# A nanobody against a phage tail assembly chaperone-like domain

A tryptophan on one of the target's helices offered a binder two things at once: a broad aromatic face to rest against and a ring NH able to donate a hydrogen bond. It belonged to a phage tail assembly chaperone-like domain-containing protein, and the binder was a 116-residue nanobody (VHH). Every structure and binding effect described here was predicted by computation, not measured.

Target sequence: MIYKKAYPGNPLTTMEHLRQGRNNLLNACDWTQMPDCQLTNTEKAAWATYRQQLRDLPATYSNDNNIEDIVWPQTPID

Starting nanobody: EVQLVESGGGLVQAGGSLGLSCSASGLISSILSMGWYRQAPGKQREFVARIDVAGRIDYADTVKGRFTISRDNAKNTVYLQMNSLKPEDTAVYYCSSESIFGEDYWGQGTLVTVSS

Backbone model:
């Protein structure tokens, strides 16, 4: 299994990739938790659950895992 | 790795409409956003529209009100409905995808020609 380089000559570990992806997903849905967003209470709660699953994700993996085998939480759209 | 396949390009009269689609396959769980760029001959590639994993949509100012991006998550497909087409919309339209790891993927492009 080959990790993709973050910098020339120094590829990211699985946990570095996981946290990068997790943070990017959290950033993309931060707006769902803003007090004045236009989601219903049910929709906000669904996004909060998804975001908690993302925050919990690093606890279930290690650098011994392959990045391709990470199971990412499903977004509440659909 | 993500593969993107576009369809829907063609020749259309000014004032007309045309729909594009882009299907994603491969590691689709890594997709942060999907969208469209276009490039007219001799010009820089320019942003057209984007939809992200949370459903946020952005448009270029030049297409707002005329173009609509939408997504069918069950099919991993995004659509670009282009209305009120003008000759200056003539370009090769590229589907694009941004991964949660910062990688960009591109389709082969589909030509849209708007004749007056």
């Amino acid at each position: 299994m080959i990790y993709k380089k973050a910098y020339p000559g120094n590829p990211l570990t699985t946990m570095e990739h996981l946290r990068q992806g997790r943070n990017n997903l959290l950033n993309a849905c931060d707006w769902t938790q803003m007090p004045d967003c236009q989601l219903t209470n049910t929709e906000k709660a669904a996004w909060a659950t998804y975001r908690q699953q993302l925050r919990d994700l690093p606890a279930t993996y290690s650098n011994d895992n392959n990045i391709e085998d990470i199971v990412w939480p499903q977004t509440p759209i659909d | 790795e993500v593969q993107l396949v576009e369809s829907g390009g063609g020749l259309v009269q000014a004032g007309g409409s045309l729909g594009l689609s882009c299907s994603a396959s491969g590691l689709i769980s890594s997709i942060l956003s999907m969208g469209w760029y276009r490039q007219a001959p001799g010009k820089q590639r320019e942003f057209v529209a984007r939809i992200d994993v949370a459903g946020r949509i952005d448009y270029a100012d030049t297409v707002k009100g005329r173009f609509t991006i939408s997504r069918d998550n069950a099919k991993n497909t995004v659509y670009l409905q282009m209305n009120s087409l003008k000759p200056e919309d003539t370009a090769v339209y590229y589907c694009s995808s941004e991964s949660i790891f910062g990688e960009d993927y591109w389709g082969q492009g589909t030509l849209v020609t708007v004749s007056s």

Residues were numbered sequentially along each chain, not by an antibody scheme. In the starting model, L32 of the nanobody's CDR1 met target N24. In CDR2, V53 lay against target L25 and T75, A54 against C29, W31 and W47, and R56 against W31, the tryptophan described above. In CDR3, I100 and F101 together covered target H17, G21, L25, I67 and W72, while framework N73 hydrogen-bonded to target D78. A script chose the mutations, and each trial was built on the running best and compared with it.

## Trial 1: A54N

A54N put a polar amide in CDR2, where the alanine methyl had nestled against target C29, W31 and W47. The variant ranked far worse than the starting design, and no reliable pose emerged. Asparagine may have been too large for the space beside the two tryptophans.

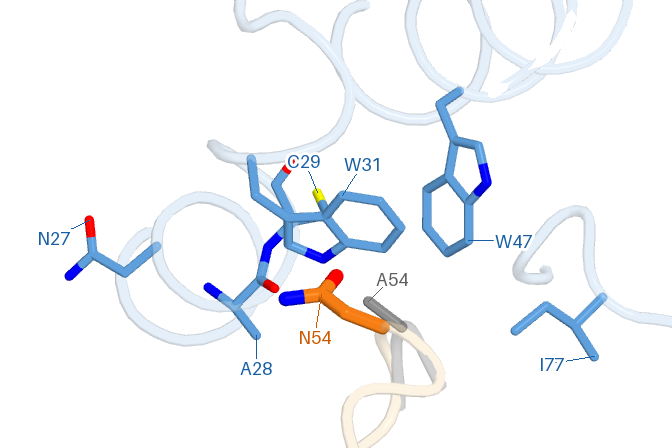
A54N laid onto the earlier design's pose, with the old side chain in gray, the new one in orange, and target residues including C29, W31 and W47 in blue. Throughout, dashed lines are the polar contacts of just the one model drawn; the discussion ignores those that don't recur across predictions.

## Trial 2: F101L

The CDR3 phenylalanine replaced in F101L had touched target H17, G21, I67 and W72. This design scored below the running best. The pose shifted, and leucine reached H17 and Q20 but no longer G21, I67 or W72. Hydrophobicity alone apparently could not substitute for the reach and flat face of the ring.

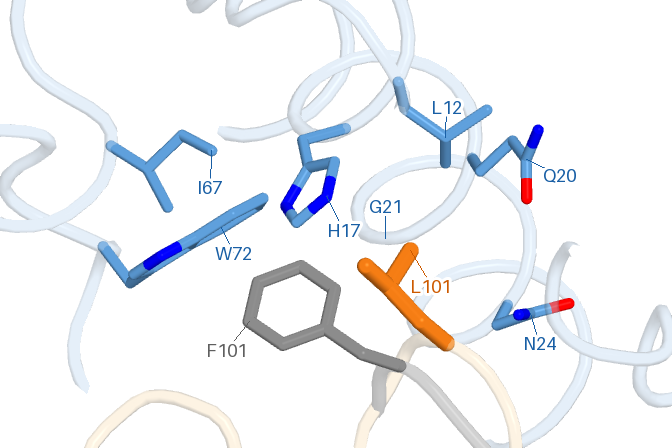
F101L with target H17, Q20, G21, I67 and W72.

## Trial 3: F101N

F101N exchanged the same ring, which spanned the target from H17 and G21 to I67 and W72, for a short amide. It was predicted to diminish binding greatly. The nanobody could not be placed with confidence, plausibly because asparagine supplied neither the size nor the nonpolar surface suited to that patch.

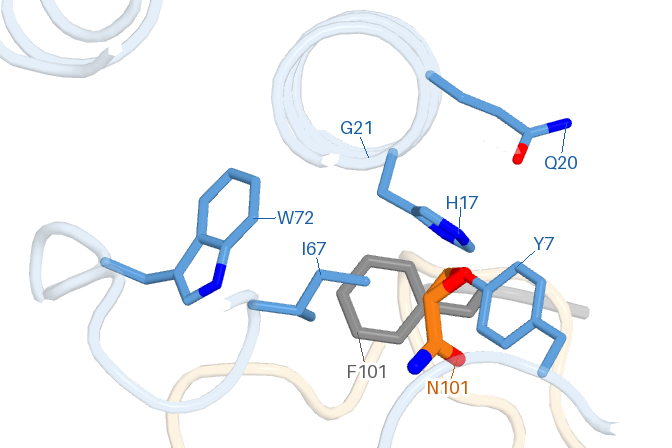
F101N near target H17, G21, I67 and W72.

## Trial 4: L32R

In CDR1, L32R introduced a long, positively charged side chain where leucine had rested on target N24. The result scored far below the running best and gave no dependable complex. Although N24 was polar, the tight approach to its helix may have left a charged group too little access to water.

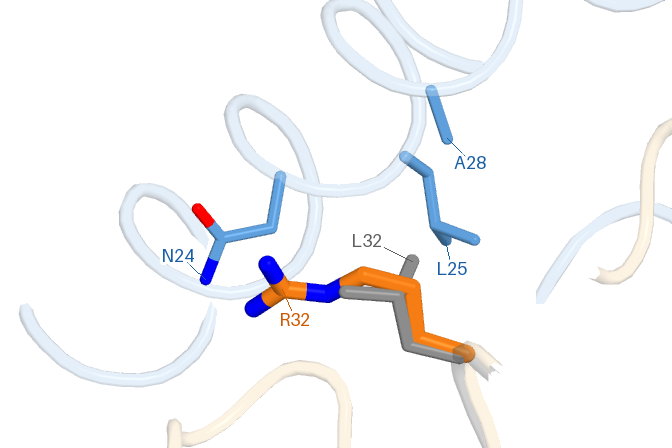
L32R laid onto the earlier design's pose, beside target N24, L25 and A28.

## Trial 5: E103L

E103L made a CDR3 glutamate hydrophobic at a position that had no consistent contact with the target. The design ranked far worse, and its placement was uncertain. The contacts did not explain this, though the glutamate might have helped CDR3 hold its shape.

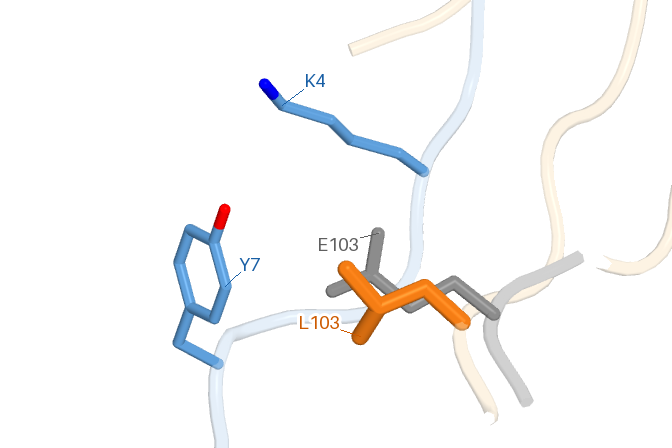
E103L with target K4 and Y7.

## Trial 6: F101A

F101A cut the CDR3 ring lying against target H17, G21, I67 and W72 back to a methyl group. Predicted binding diminished sharply, and the model settled on no convincing arrangement. Since alanine added no polarity, the loss of the ring's contact surface seemed sufficient to account for the drop.

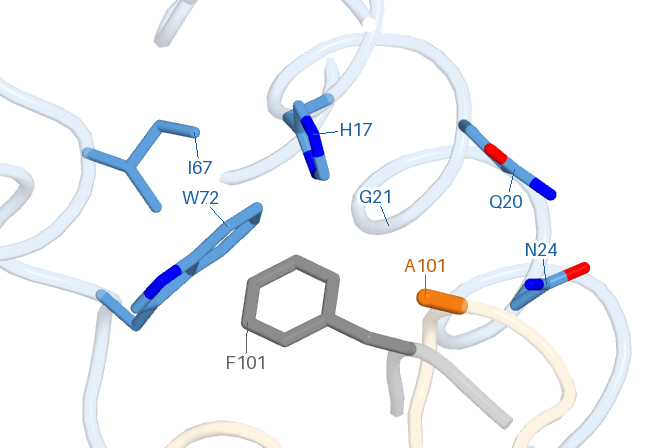
F101A among target H17, G21, I67 and W72.

## Trial 7: L32Q

With L32Q, the CDR1 leucine next to target N24 became a neutral amide. This variant scored far below the running best. No trustworthy pose was found, even though two amides can in principle hydrogen-bond. Taken with L32R, this suggested that the position favored a nonpolar side chain.

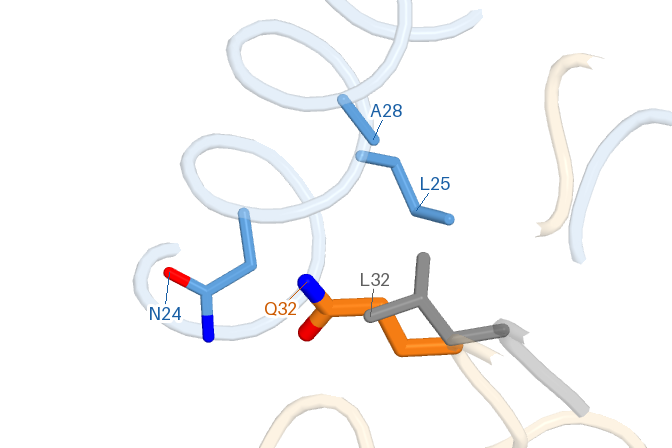
L32Q beside target N24, L25 and A28.

## Trial 8: A54G + I100T

A54G + I100T changed two loops. The CDR2 alanine had contacted target C29, W31 and W47, while the CDR3 isoleucine had lain on G21, L25 and W72, its backbone hydrogen-bonded to N24. The pair ranked worse than the running best.

Binder G54 made a backbone hydrogen bond to target W31 in place of alanine's packing. T100 kept the isoleucine's contacts and added a hydrogen bond to the target's G21 backbone. Binder N73 gained bonds to target T75 and the P76 backbone, while F101 lost touch with G21. The new hydrogen bonds perhaps failed to repay the lost nonpolar surface, but the two mutations' effects could not be separated.

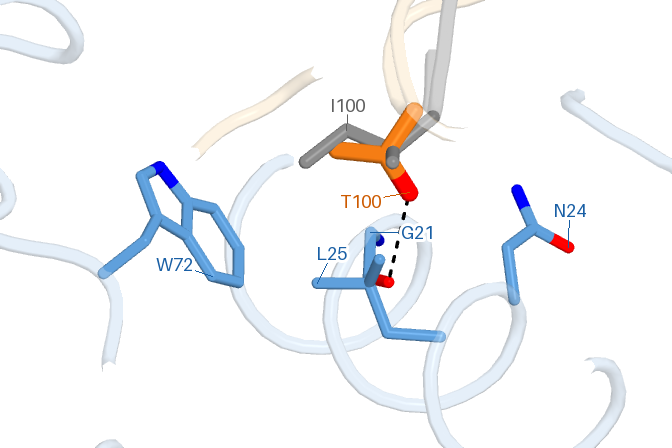
I100T with target G21, N24, L25 and W72.

## Trial 9: S29T

S29T added a methyl group to a CDR1 serine that only grazed target W72. The ranking was essentially unchanged, so the starting design remained the running best. Threonine brushed W72 just as lightly, probably too far toward the rim for the methyl to matter.

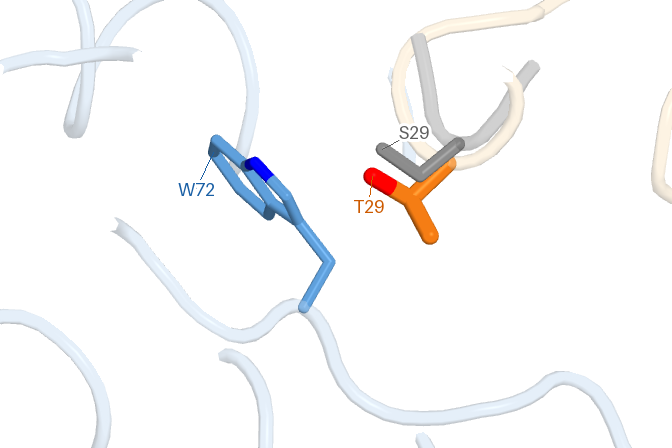
S29T near target W72.

## Trial 10: I28R

I28R placed arginine at a CDR1 position where isoleucine had made no lasting target contact. The design scored above the running best and replaced it, carrying R28 forward. Arginine found no steady partner either, so the contacts left the gain unexplained. Longer-range attraction to target D78 was one possibility.

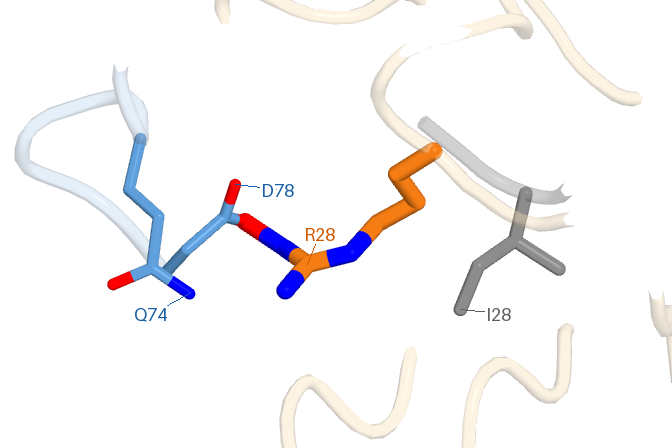
I28R with target Q74 and D78.

## Trial 11: L32F

L32F enlarged the CDR1 leucine, which in the new running best touched both target N24 and L25. It was predicted to diminish binding substantially. The pose moved, and phenylalanine met N24 and A28 but not L25. With arginine and glutamine also disfavored, the position appeared to need leucine's size and shape as well as its nonpolar character.

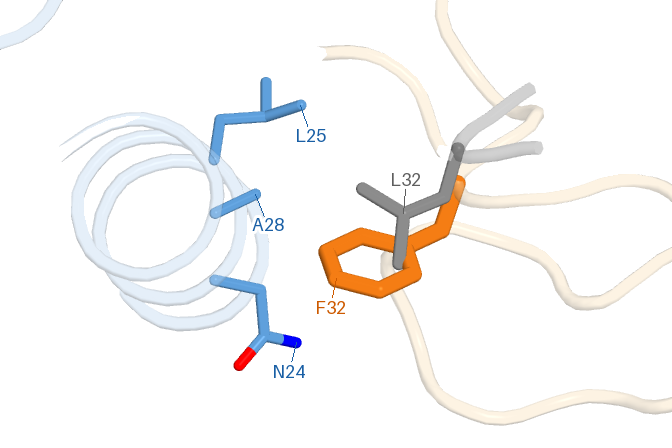
L32F alongside target N24, L25 and A28.

## Trial 12: S30R

The CDR1 serine changed in S30R had no regular partner on the target. This variant ranked better and became the running best, now holding R28 and R30. The new arginine lay against target W72. Its length probably bridged a gap that serine could not, and arginine's flat, charged tip is generally well suited to an aromatic face.

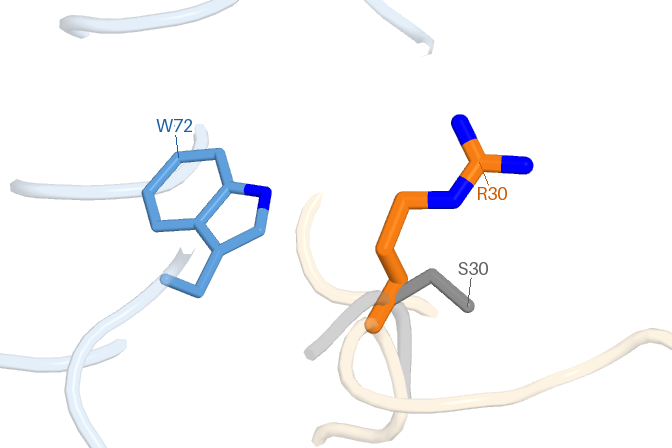
S30R with target W72.

## Trial 13: G55R + F101R

G55R + F101R introduced arginines into CDR2 and CDR3. The glycine had skimmed target I77, while the phenylalanine had covered H17, G21, I67 and W72 and made a backbone hydrogen bond to Q20. Together the mutations scored far below the running best, leaving no credible pose. Losing the ring could have been enough, given the earlier substitutions of F101, so the effect of G55R remained unknown.

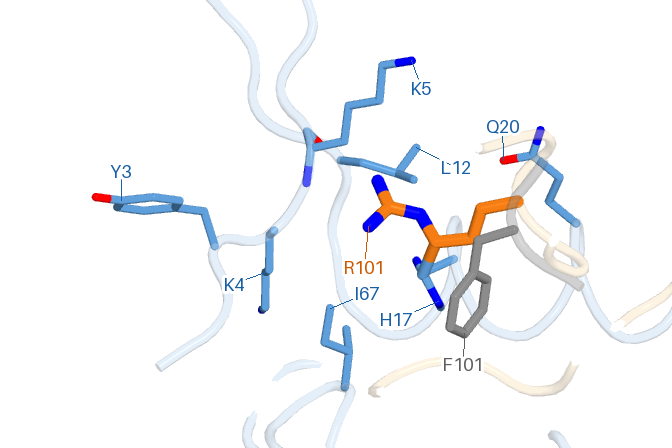
F101R with target residues including L12, H17, Q20 and I67.

## Trial 14: A54I

A54I set a branched hydrophobic side chain where the CDR2 alanine met target C29, W31 and W47. The design ranked far worse. Isoleucine touched the same residues, but binder L32 lost its contact with target L25. The added bulk may have propped the surfaces apart, pointing to size as the problem shared with asparagine.

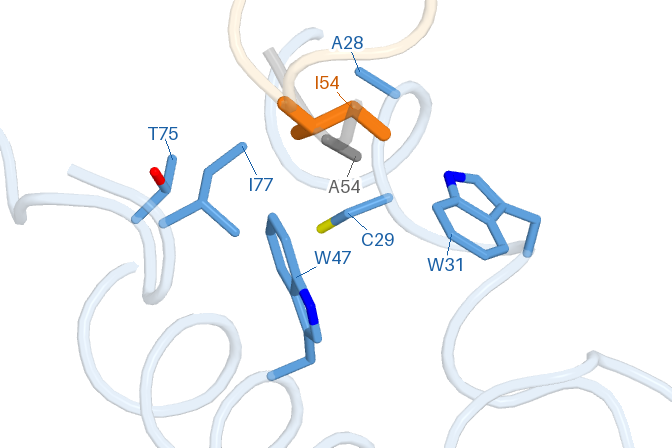
A54I beside target A28, C29, W31 and W47.

## Trial 15: I100N

I100N swapped in an amide for the CDR3 isoleucine that covered target G21, L25 and W72. The mutation was predicted to diminish binding.

Asparagine retained G21, L25 and the backbone bond to N24, and it hydrogen-bonded to the G21 backbone, but it no longer reached W72. Elsewhere, binder R30 picked up target L25 and binder W106 picked up target Y3, while F101 lost its backbone bond to target Q20. As in the trial containing I100T, an extra hydrogen bond seemed a poor exchange for nonpolar bulk.

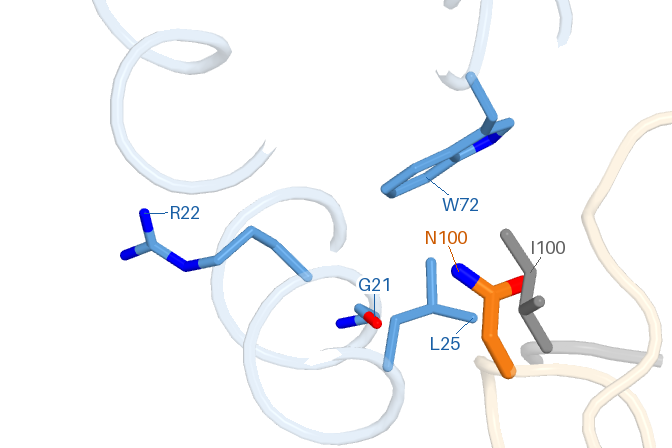
I100N with target G21, R22, L25 and W72.

## Trial 16: S29M + I100Y

S29M + I100Y enlarged a CDR1 serine, by then without steady target contact, and the CDR3 isoleucine lying on target G21, L25 and W72. The combination scored far below the running best.

M29 found no stable partner. Y100 kept the isoleucine's contacts and also touched and hydrogen-bonded to target H17, but the pose shifted. Binder F101 lost target I67 and traded its backbone bond to Q20 for packing there, while target L25 lost binder V53 and gained R30. Tyrosine may have crowded the neighboring phenylalanine out of position, although a contribution from methionine could not be excluded.

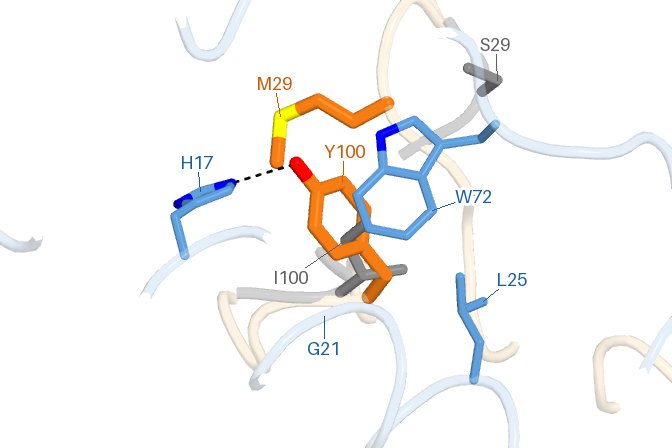
S29M + I100Y with target H17, G21, L25 and W72.

## Trial 17: I31L + A54S

I31L + A54S altered a CDR1 isoleucine with no persistent target contact and added a hydroxyl to the CDR2 alanine facing target C29, W31 and W47. The pair was predicted to boost binding, and both mutations joined the running best.

The pose shifted, and binder L31 still made no steady contact. S54 preserved alanine's packing while hydrogen-bonding to target W31 and the backbone of target A28. Serine was plausibly small enough to add polar bonds without crowding, but neither mutation was tested alone, so the gain belonged to the pair.

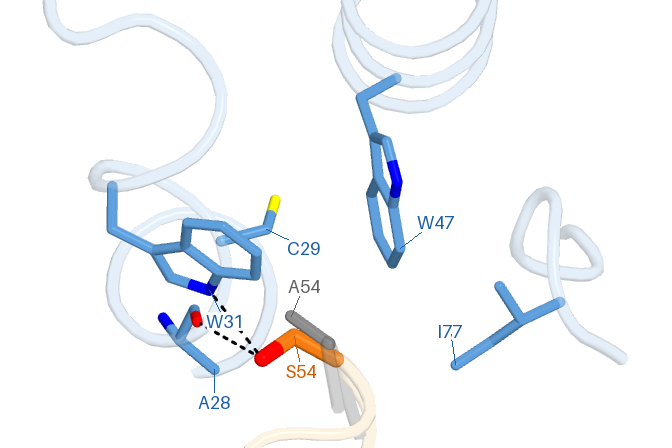
A54S among target A28, C29, W31 and W47.

## Trial 18: S54F

S54F put an aromatic ring in place of that serine, which had touched target C29, W31 and W47 and bonded to A28 and W31. The variant ranked far worse and was not kept. Phenylalanine spread across target L25, A28, C29, W47, Y50 and T75, but gave up W31 and the serine's hydrogen bonds. Binder L32 and V53 both lost target L25, suggesting that the ring won its contacts by displacing its neighbors.

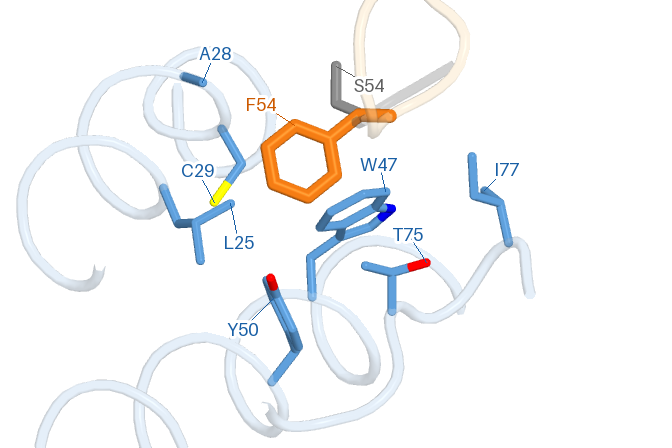
S54F with target L25, A28, C29, W47, Y50 and T75.

## The final design

The overall best came from trial 17 and carried I28R + S30R + I31L + A54S. It ranked far better than the starting nanobody, and its interface was predicted with confidence. In this model, binder R30 lay on target W72, hydrogen-bonded to the P73 backbone and formed a salt bridge with D78.

Final nanobody: EVQLVESGGGLVQAGGSLGLSCSASGLRSRLLSMGWYRQAPGKQREFVARIDVSGRIDYADTVKGRFTISRDNAKNTVYLQMNSLKPEDTAVYYCSSESIFGEDYWGQGTLVTVSS

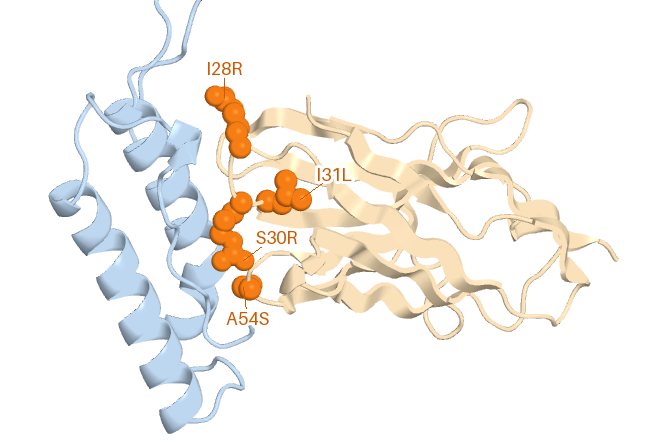
The whole final complex, with the target in pale blue, the binder in pale orange, and side chains that differ from the start as orange spheres.

## What this target wanted from a binder

The predictions favored closely fitted nonpolar side chains at the heart of the interface. These were phenylalanine at binder position 101 over target H17, G21, I67 and W72, isoleucine at 100 over G21, L25 and W72, and leucine at 32 against N24 and L25. At binder position 54, beside target W31 and W47, they favored a very small side chain: alanine or, in company with L31, a hydrogen-bonding serine.

Around this core, the predictions favored arginine at binder position 30, within reach of target W72 and D78, and at 28 for reasons the contacts did not reveal. Binder V53, R56 and N73 also made contacts but were never varied.

The changes to avoid were anything larger than serine at binder position 54, removal of the ring at 101, polar or aromatic replacements at 32 and probably at 100, and leucine in place of E103. Extra contacts or hydrogen bonds did not improve predicted binding when they came at the expense of existing packing.